Designing a minibinder against a tail assembly chaperone

A proline in a helix, followed a turn later by two glycines, marks the binding site on this tail assembly chaperone from Pseudomonadota. Beside that helix runs a strand with its backbone open to pairing. Every structure and outcome described here is a computational prediction, and none comes from an experiment.

Target sequence: MDQTAIIKKIRDARSIWIELGDGKKIQIIRPTELQAYQKFYKKNDTGLMVFSLEFDAVKEFITAWDGFTEADILGQEIGSSDKIDYQPAFFDEVLADRIEWVPIIVGGLIAEIEKAQKKKADSVKK

Starting binder, 65 residues: SLTYDFDMTEEEAKEILDEDLTEEERELAEFAYEVGEKYRKAGGSPAFPYKLAAVTLQMLRERNQ

Predicted complex (target, then binder):
């Protein structure tokens, strides 16, 4: 198996599709433990170092979407029904008026992180 | 920017959700709770729906300031 195929299998194993509704979905890739440690380790109000996921950092783990159109980005009066491919620059425009997607996307990412942590913890326990 | 706090307890989340909520806040918090329940059933922690709802409410409030 060549390096490209190995990398694809690693990436695919960490990727899931999240349904947003209205025929739309978004693909996220779960952070590795190292990425989570580097991106999310911050002091809380009591000075304790904790993991805290910032929403701006969530964008780094979005890899694709499906079902989005020009109208979704530009508004119904300007945008057509033509499908548009995911680009990170469009993410903020899409979420500007769709705060209900925040818990879906954030929740999906956190749920995957928690499942991986639980699976690892369970394999260590006797 | 908006944040999610991994170390919030279920009880802290419930206290946030027991506050007086606007109609918009209540609808979003209820939706976020339902989203969290779907993820919890797929293998998540029992506290997850409350935490997701509470954090989502806080994000909405910060945005509306």
């Amino acid at each position: 198996m060549d390096q490209t195929a190995i990398i694809k299998k690693i990436r695919d194993a960490r990727s899931i599709w999240i349904e947003l509704g209205d025929g739309k979905k978004i693909q996220i890739i779960r952070p590795t433990e190292l990425q989570a440690y580097q991106k999310f380790y911050k002091k809380n109000d009591t000075g304790l170092m904790v993991f805290s996921l910032e929403f701006d950092a969530v964008k780094e783990f979005i890899t694709a979407w499906d079902g989005f159109t020009e109208a979704d980005i530009l508004g119904q009066e300007i945008g057509s029904s033509d499908k548009i491919d995911y680009q990170p620059a469009f993410f903020d425009e899409v979420l500007a008026d769709r705060i209900e997607w925040v818990p879906i996307i954030v929740g999906g990412l956190i749920a995957e992180i928690e499942k991986a942590q639980k699976k690892k913890a369970d394999s260590v326990k006797k | 920017s908006l944040t999610y706090d991994f170390d919030m307890t279920e009880e802290e989340a419930k206290e946030i959700l027991d506050e007086d909520l606007t109609e918009e806040e209540r609808e979003l918090a209820e939706f976020a709770y339902e989203v969290g329940e779907k993820y919890r059933k797929a293998g998540g922690s029992p506290a997850f729906p409350y935490k997701l709802a509470a954090v989502t409410l806080q994000m909405l409030r910060e945005r509306n300031q």

The binder's N-terminal loop begins with backbone hydrogen bonds to target F51, L53 and F55. Its second and third helices cover the target from I99 to A111, including the proline, P103, and the glycines, G107 and G108. Every swap is in the binder and is made on the best design so far.

Trial 1. What does T3->V do in the N-terminal loop?

Result: predicted binding is about the same, and the swap is left behind. T3 only grazes target S52, L53 and E54. The similarly sized valine rests against E54, while binder F31 loses its contact with target E100, an exchange with no evident net benefit.

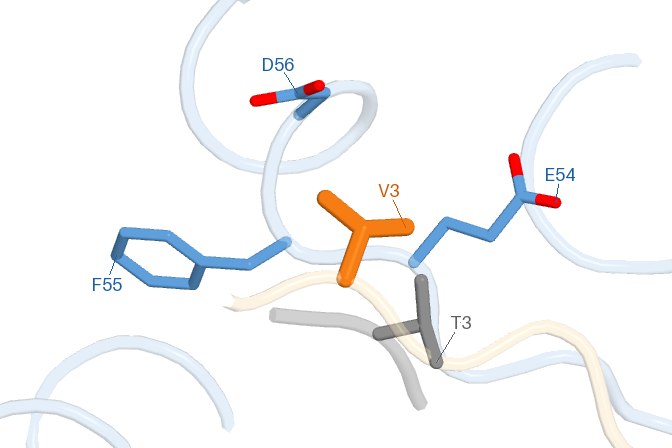
T3->V near target E54, F55 and D56, with the old binder overlaid on the new pose, the old side chain gray, the new one orange and target residues blue. Each close-up shows one of several predicted models, with close polar atoms joined by dashes; the text counts only contacts that most of the models share.

Trial 2. How does Y39->R/R63->K, in helices 2 and 3, fare?

Result: the pair is predicted to impair binding. Y39 lies over target G107, G108 and A111 and hydrogen bonds to the backbone of I104, while R63 leans on target I99. The variant cannot be placed reliably. Glycines leave a flat patch that suits a ring, so losing tyrosine is a plausible cause, though this trial cannot separate the swaps.

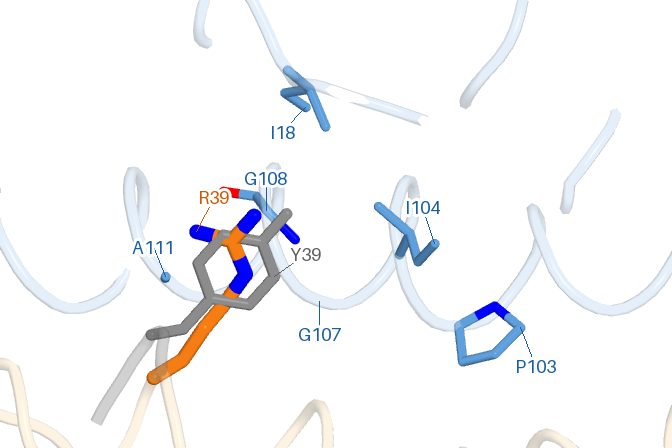
Y39->R beside target I104, G107, G108 and A111.

Trial 3. What follows from L2->Y/V35->L, in the loop and helix 2?

Result: the variant comes out behind in the prediction. L2 pairs its backbone with target F55, and V35 touches target I104. The new pose is uncertain; leucine may be too long for the space at 35, but either swap could be responsible.

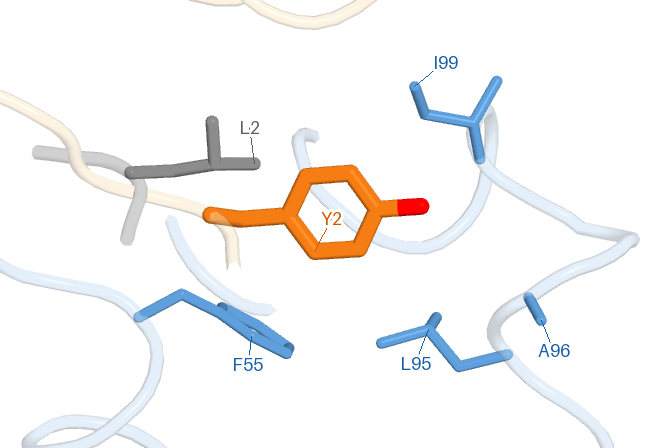
L2->Y with target F55, L95, A96 and I99.

Trial 4. Does D5->E/R63->Y, in the loop and helix 3, change anything?

Result: it is roughly level by the score and is not kept. Neither acid at position 5 holds a steady contact. Tyrosine gives up the contact of R63 with target I99, while binder L52 gains one with target V106. The arginine thus seems dispensable at this stage.

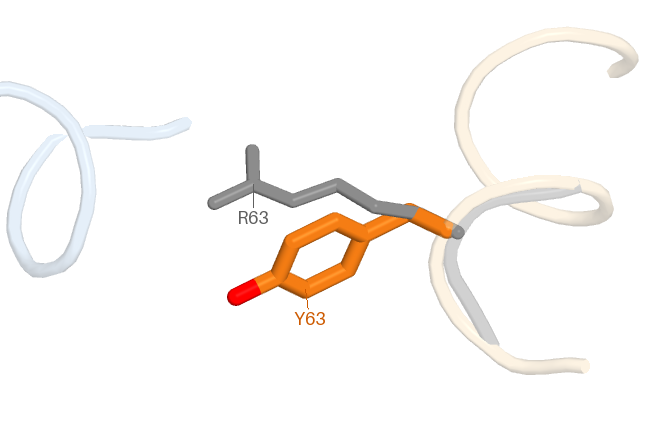
R63->Y, old binder overlaid on the new pose, with no target residue near enough to draw.

Trial 5. What about Y4->W/L28->M, in the loop and helix 2?

Result: the prediction hardly moves, so the starting design stays. Tryptophan loses the backbone bond of Y4 to target L53, and both it and binder F6 come away from target I110. Methionine keeps the contact of L28 with target E100 and also reaches I99. The gain and losses may cancel.

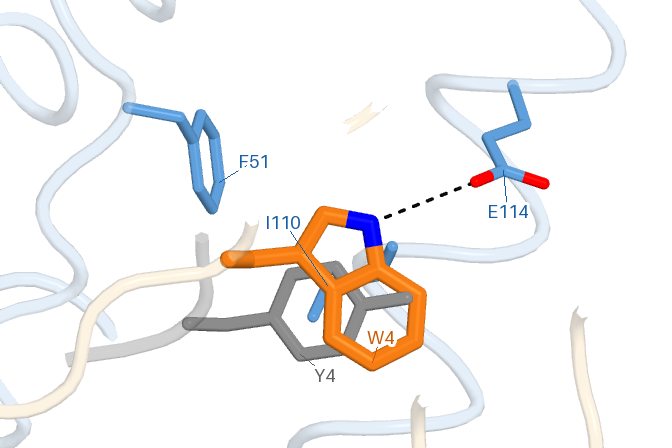
Y4->W near target F51, I110 and E114, with the old binder overlaid on the new pose.

Trial 6. How does helix 2 take F31->E?

Result: this design is predicted to bind worse. F31 spans target E100, P103 and I104, and the glutamate variant finds no dependable pose. It probably suffers both from uncovering nonpolar surface and from bringing a negative charge toward E100.

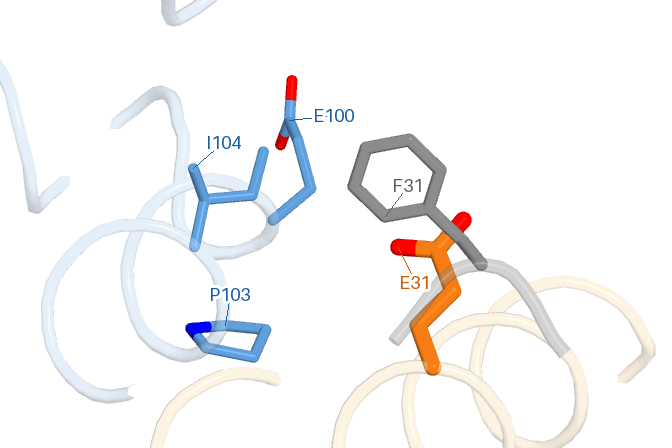
F31->E facing target E100, P103 and I104.

Trial 7. Where does V35->A/L60->M, in helices 2 and 3, lead?

Result: it is inferior by the score. V35 and L60 sit against target I104 and I99 respectively, and their replacements cannot be located with confidence. Both a larger and a smaller residue at 35 now appear in losing pairs, suggesting a size preference without proving it.

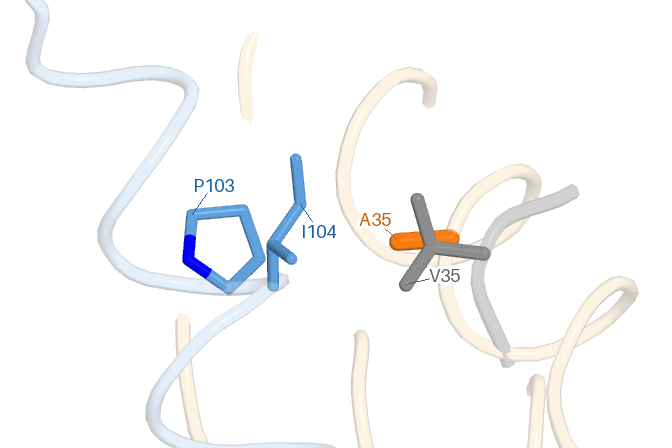
V35->A next to target P103 and I104.

Trial 8. What happens with L2->Y/Y4->N, both in the loop?

Result: the prediction is about even, and neither swap is kept. The binder shifts, losing its backbone bonds to target F55 and L53. Y2 meets target Y37, while N4 merely brushes target Y41 and Q117. New helix contacts with target P103 and A111 may offset those losses and the approach of binder D7 to the like-charged target E114.

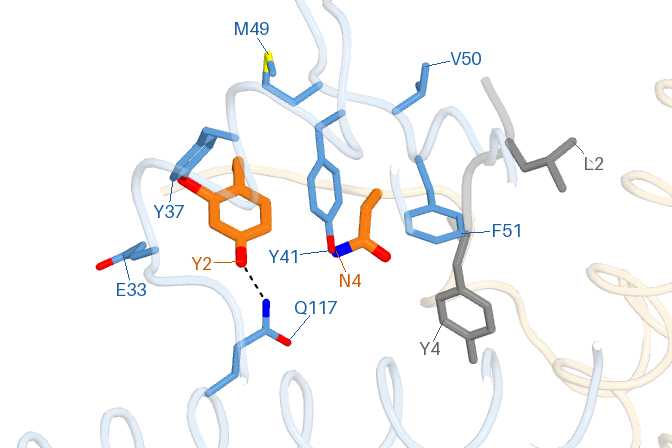
L2->Y/Y4->N among target Y37, Y41, F51 and Q117, with the old binder overlaid on the new pose.

Trial 9. What is the effect of Y39->I in helix 2?

Result: the swap is predicted to impair binding. No trustworthy pose emerges. Branched isoleucine offers neither a flat face for target G107 and G108 nor a hydroxyl for the I104 backbone. Together with trial 2, this suggests the patch prefers tyrosine's shape, its hydrogen bond, or both.

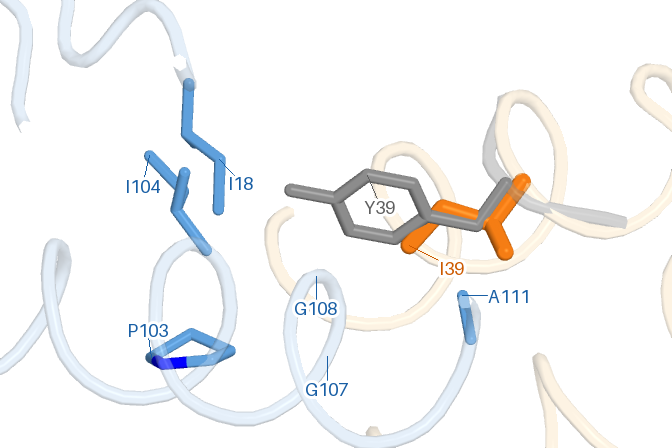
Y39->I by target I104, G107, G108 and A111, with the variant overlaid on the earlier pose.

Trial 10. How does L28->F, also in helix 2, compare?

Result: it is predicted to improve binding and becomes the best design so far. Leucine touches the charged target E100, whereas phenylalanine settles on the nonpolar I99 and P103. Binder L52 and T56 also gain target V106, and T56 reaches V102. Methionine reached I99 in trial 5 with no net gain, so a broad ring against the proline may be the difference.

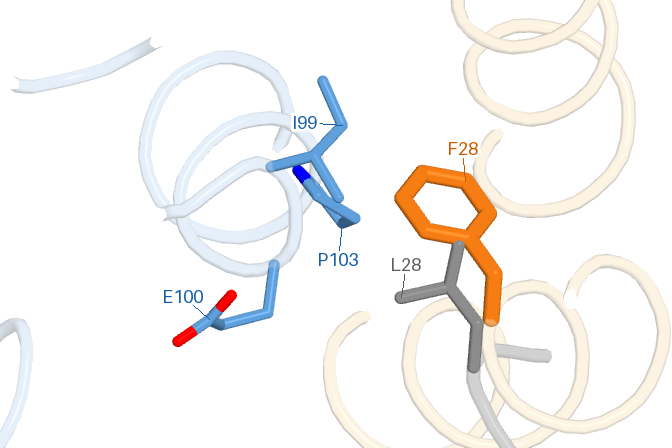
L28->F with target I99, E100 and P103.

Trial 11. With F28 in place, what does L2->N/D5->N do in the loop?

Result: the design is predicted to bind far better, and both swaps carry forward. Neither old residue has a steady contact by now. N2 only skims target L53 and E54, but N5 lies against target V50. Binder D7 also gains V50, F6 gains target L53, and Y39 gains target I104. Removing a charge that glutamate preserved in trial 4 may help seat the loop, although neither swap is tested alone.

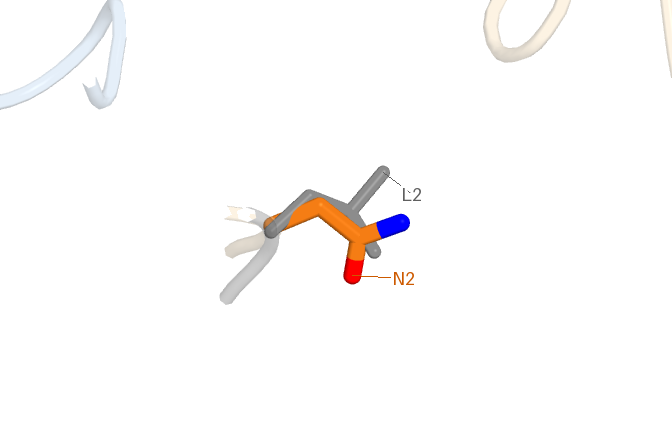
L2->N, with no target residue close enough to show.

Trial 12. What comes of G44->A/L60->F, in the loop after helix 2 and in helix 3?

Result: the pair comes out ahead in the prediction and is kept. Glycine has no steady contact and alanine just grazes target A111 and E114, but neighboring S45 gains a backbone hydrogen bond to E114 and binder F48 gains A111. F60 covers target I99 as leucine did, while some packing on target L53, V102 and I104 is lost. A stiffer loop or a broader side chain at 60 could explain the gain.

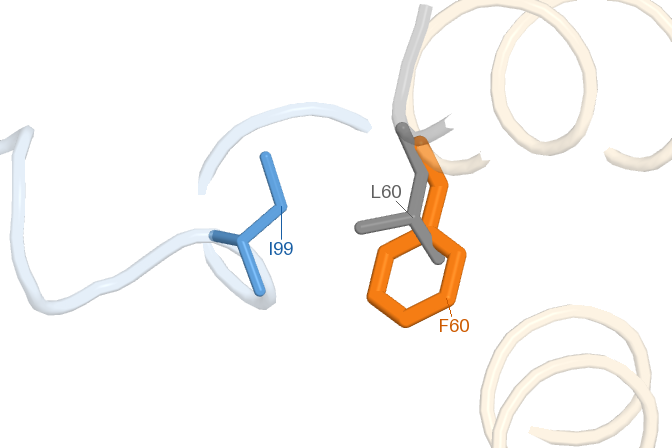
L60->F against target I99.

Trial 13. How does A42->E/V55->M, in helices 2 and 3, turn out?

Result: it is inferior by the score. Position 42 makes no steady contact either way. V55 touches target L53, while the longer methionine reaches target F51, and the backbone bonds from binder Y4 and F6 to that strand disappear. Methionine may crowd the pairing, outweighing contacts gained elsewhere.

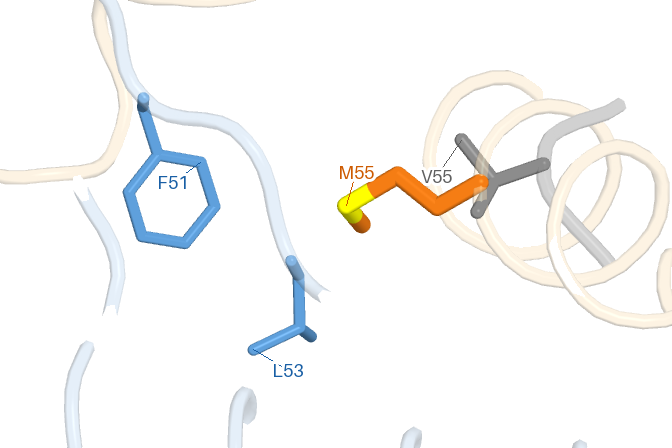
V55->M beside target F51 and L53.

Trial 14. What does S45->E/F48->E do where the connecting loop enters helix 3?

Result: this variant is predicted to bind far worse. F48 covers target G107, I110, A111 and E114, and glutamate holds none of them. E45 loses the backbone bond to E114, and the N-terminal loop loosens from target V50 and F51. Stripping a nonpolar patch while adding two acids near E114 is the likely cost.

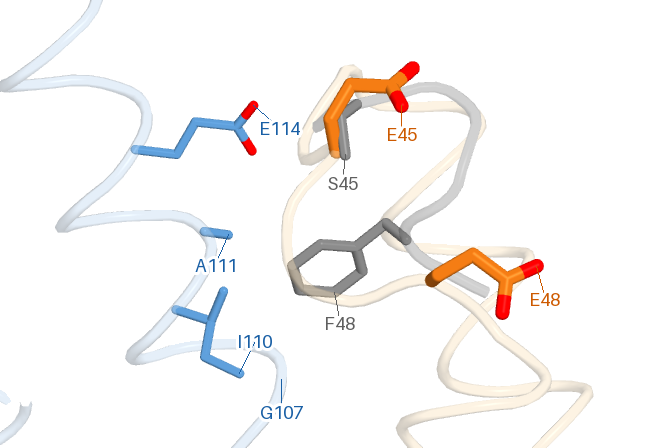
S45->E/F48->E with target G107, I110, A111 and E114.

Trial 15. And Y4->Q/N5->D, in the N-terminal loop?

Result: the pair comes out behind in the prediction. The pose shifts, hydrogen bonds to the backbone of target L53 and F51 vanish along with packing on V50, and both new residues only brush target Y41. This fits a preference for a neutral residue at 5, though losing Y4 may contribute.

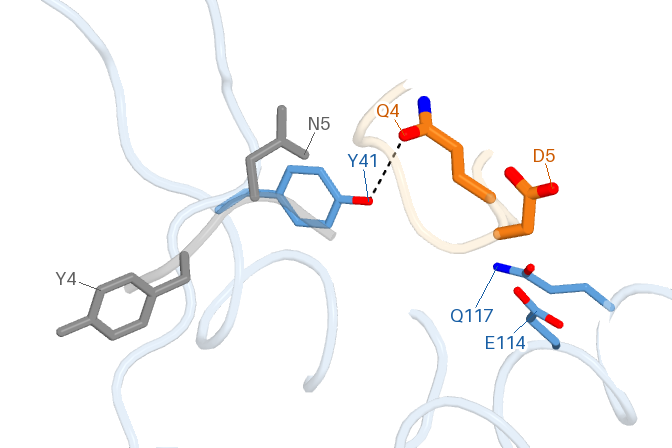
Y4->Q/N5->D near target Y41, E114 and Q117, with the old binder overlaid on the new pose.

Trial 16. What is the outcome of F6->M/L52->N, in the loop and helix 3?

Result: the swaps are predicted to impair binding. Methionine preserves the contacts of F6 with target F51 and I110 and adds L53. Asparagine trades leucine's packing on target V106 and G107 for a hydrogen bond to the P103 backbone. Position 52 is the likelier cause, since one bond may not repay burying a polar amide.

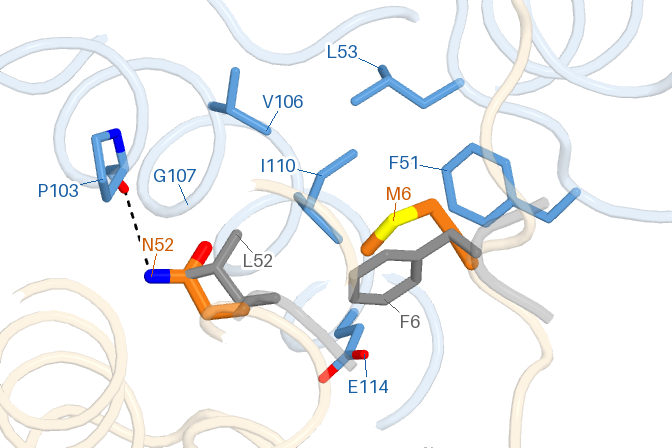
F6->M/L52->N among target F51, L53, P103, V106, G107 and I110.

Trial 17. How does helix 3 respond to L52->F/R63->K?

Result: the design is far inferior by the score. F52 adds target P103 and I110 to leucine's contacts, and binder K51 forms a salt bridge with target E114. Yet binder A32 and V35 leave P103, N5 leaves target V50, and lysine loses arginine's backbone bond to target A96 and its packing on A96 and I99. The ring may wedge its neighbors away, or the arginine may matter more by now.

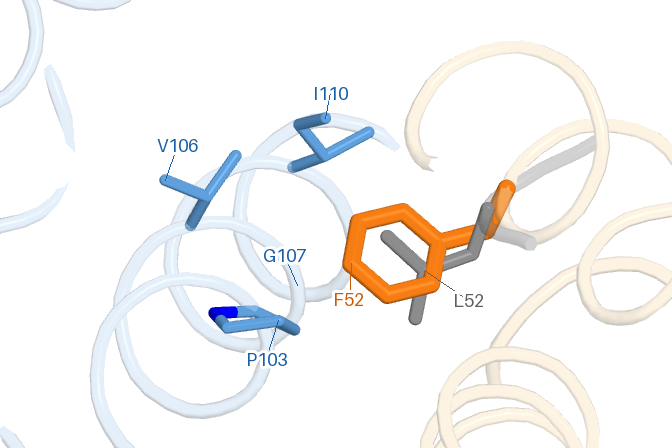
L52->F over target P103, V106, G107 and I110.

The overall best is the design from trial 12, carrying L2->N/D5->N/L28->F/G44->A/L60->F. It is predicted to bind far better than the start, with a confidently modelled interface.

Final sequence: SNTYNFDMTEEEAKEILDEDLTEEEREFAEFAYEVGEKYRKAGASPAFPYKLAAVTLQMFRERNQ

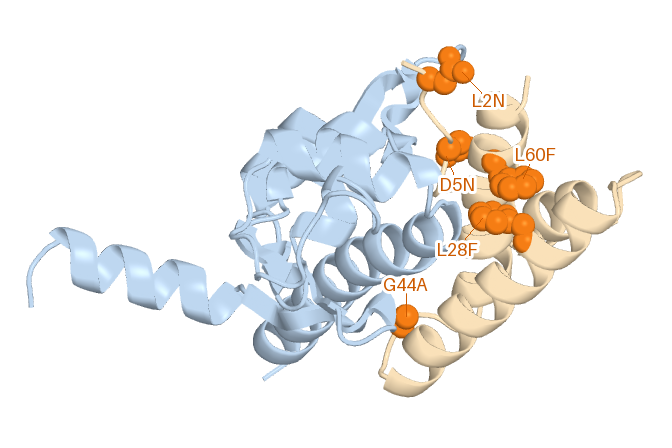
The whole final complex, with the target pale blue, the binder pale orange and side chains that differ from the start as orange spheres.

The predictions favor a binder that covers the target helix with rings: F28 on I99 and P103, F31 on E100 and I104, Y39 across the glycines, and F48 around I110 and A111. Between them, moderate nonpolar side chains at binder 35, 52 and 55 seem to fit best. That evidence comes from paired swaps, as does the support for A44, F60 and R63.

They also favor an N-terminal loop that pairs its backbone with target F51 and L53, with asparagines at binder 2 and 5. The things to avoid are acids facing target E100 or E114, loss of the tyrosine at 39, and probably polarity at 52 or extra bulk at 35, 52 and 55, even where the new side chain adds contacts of its own.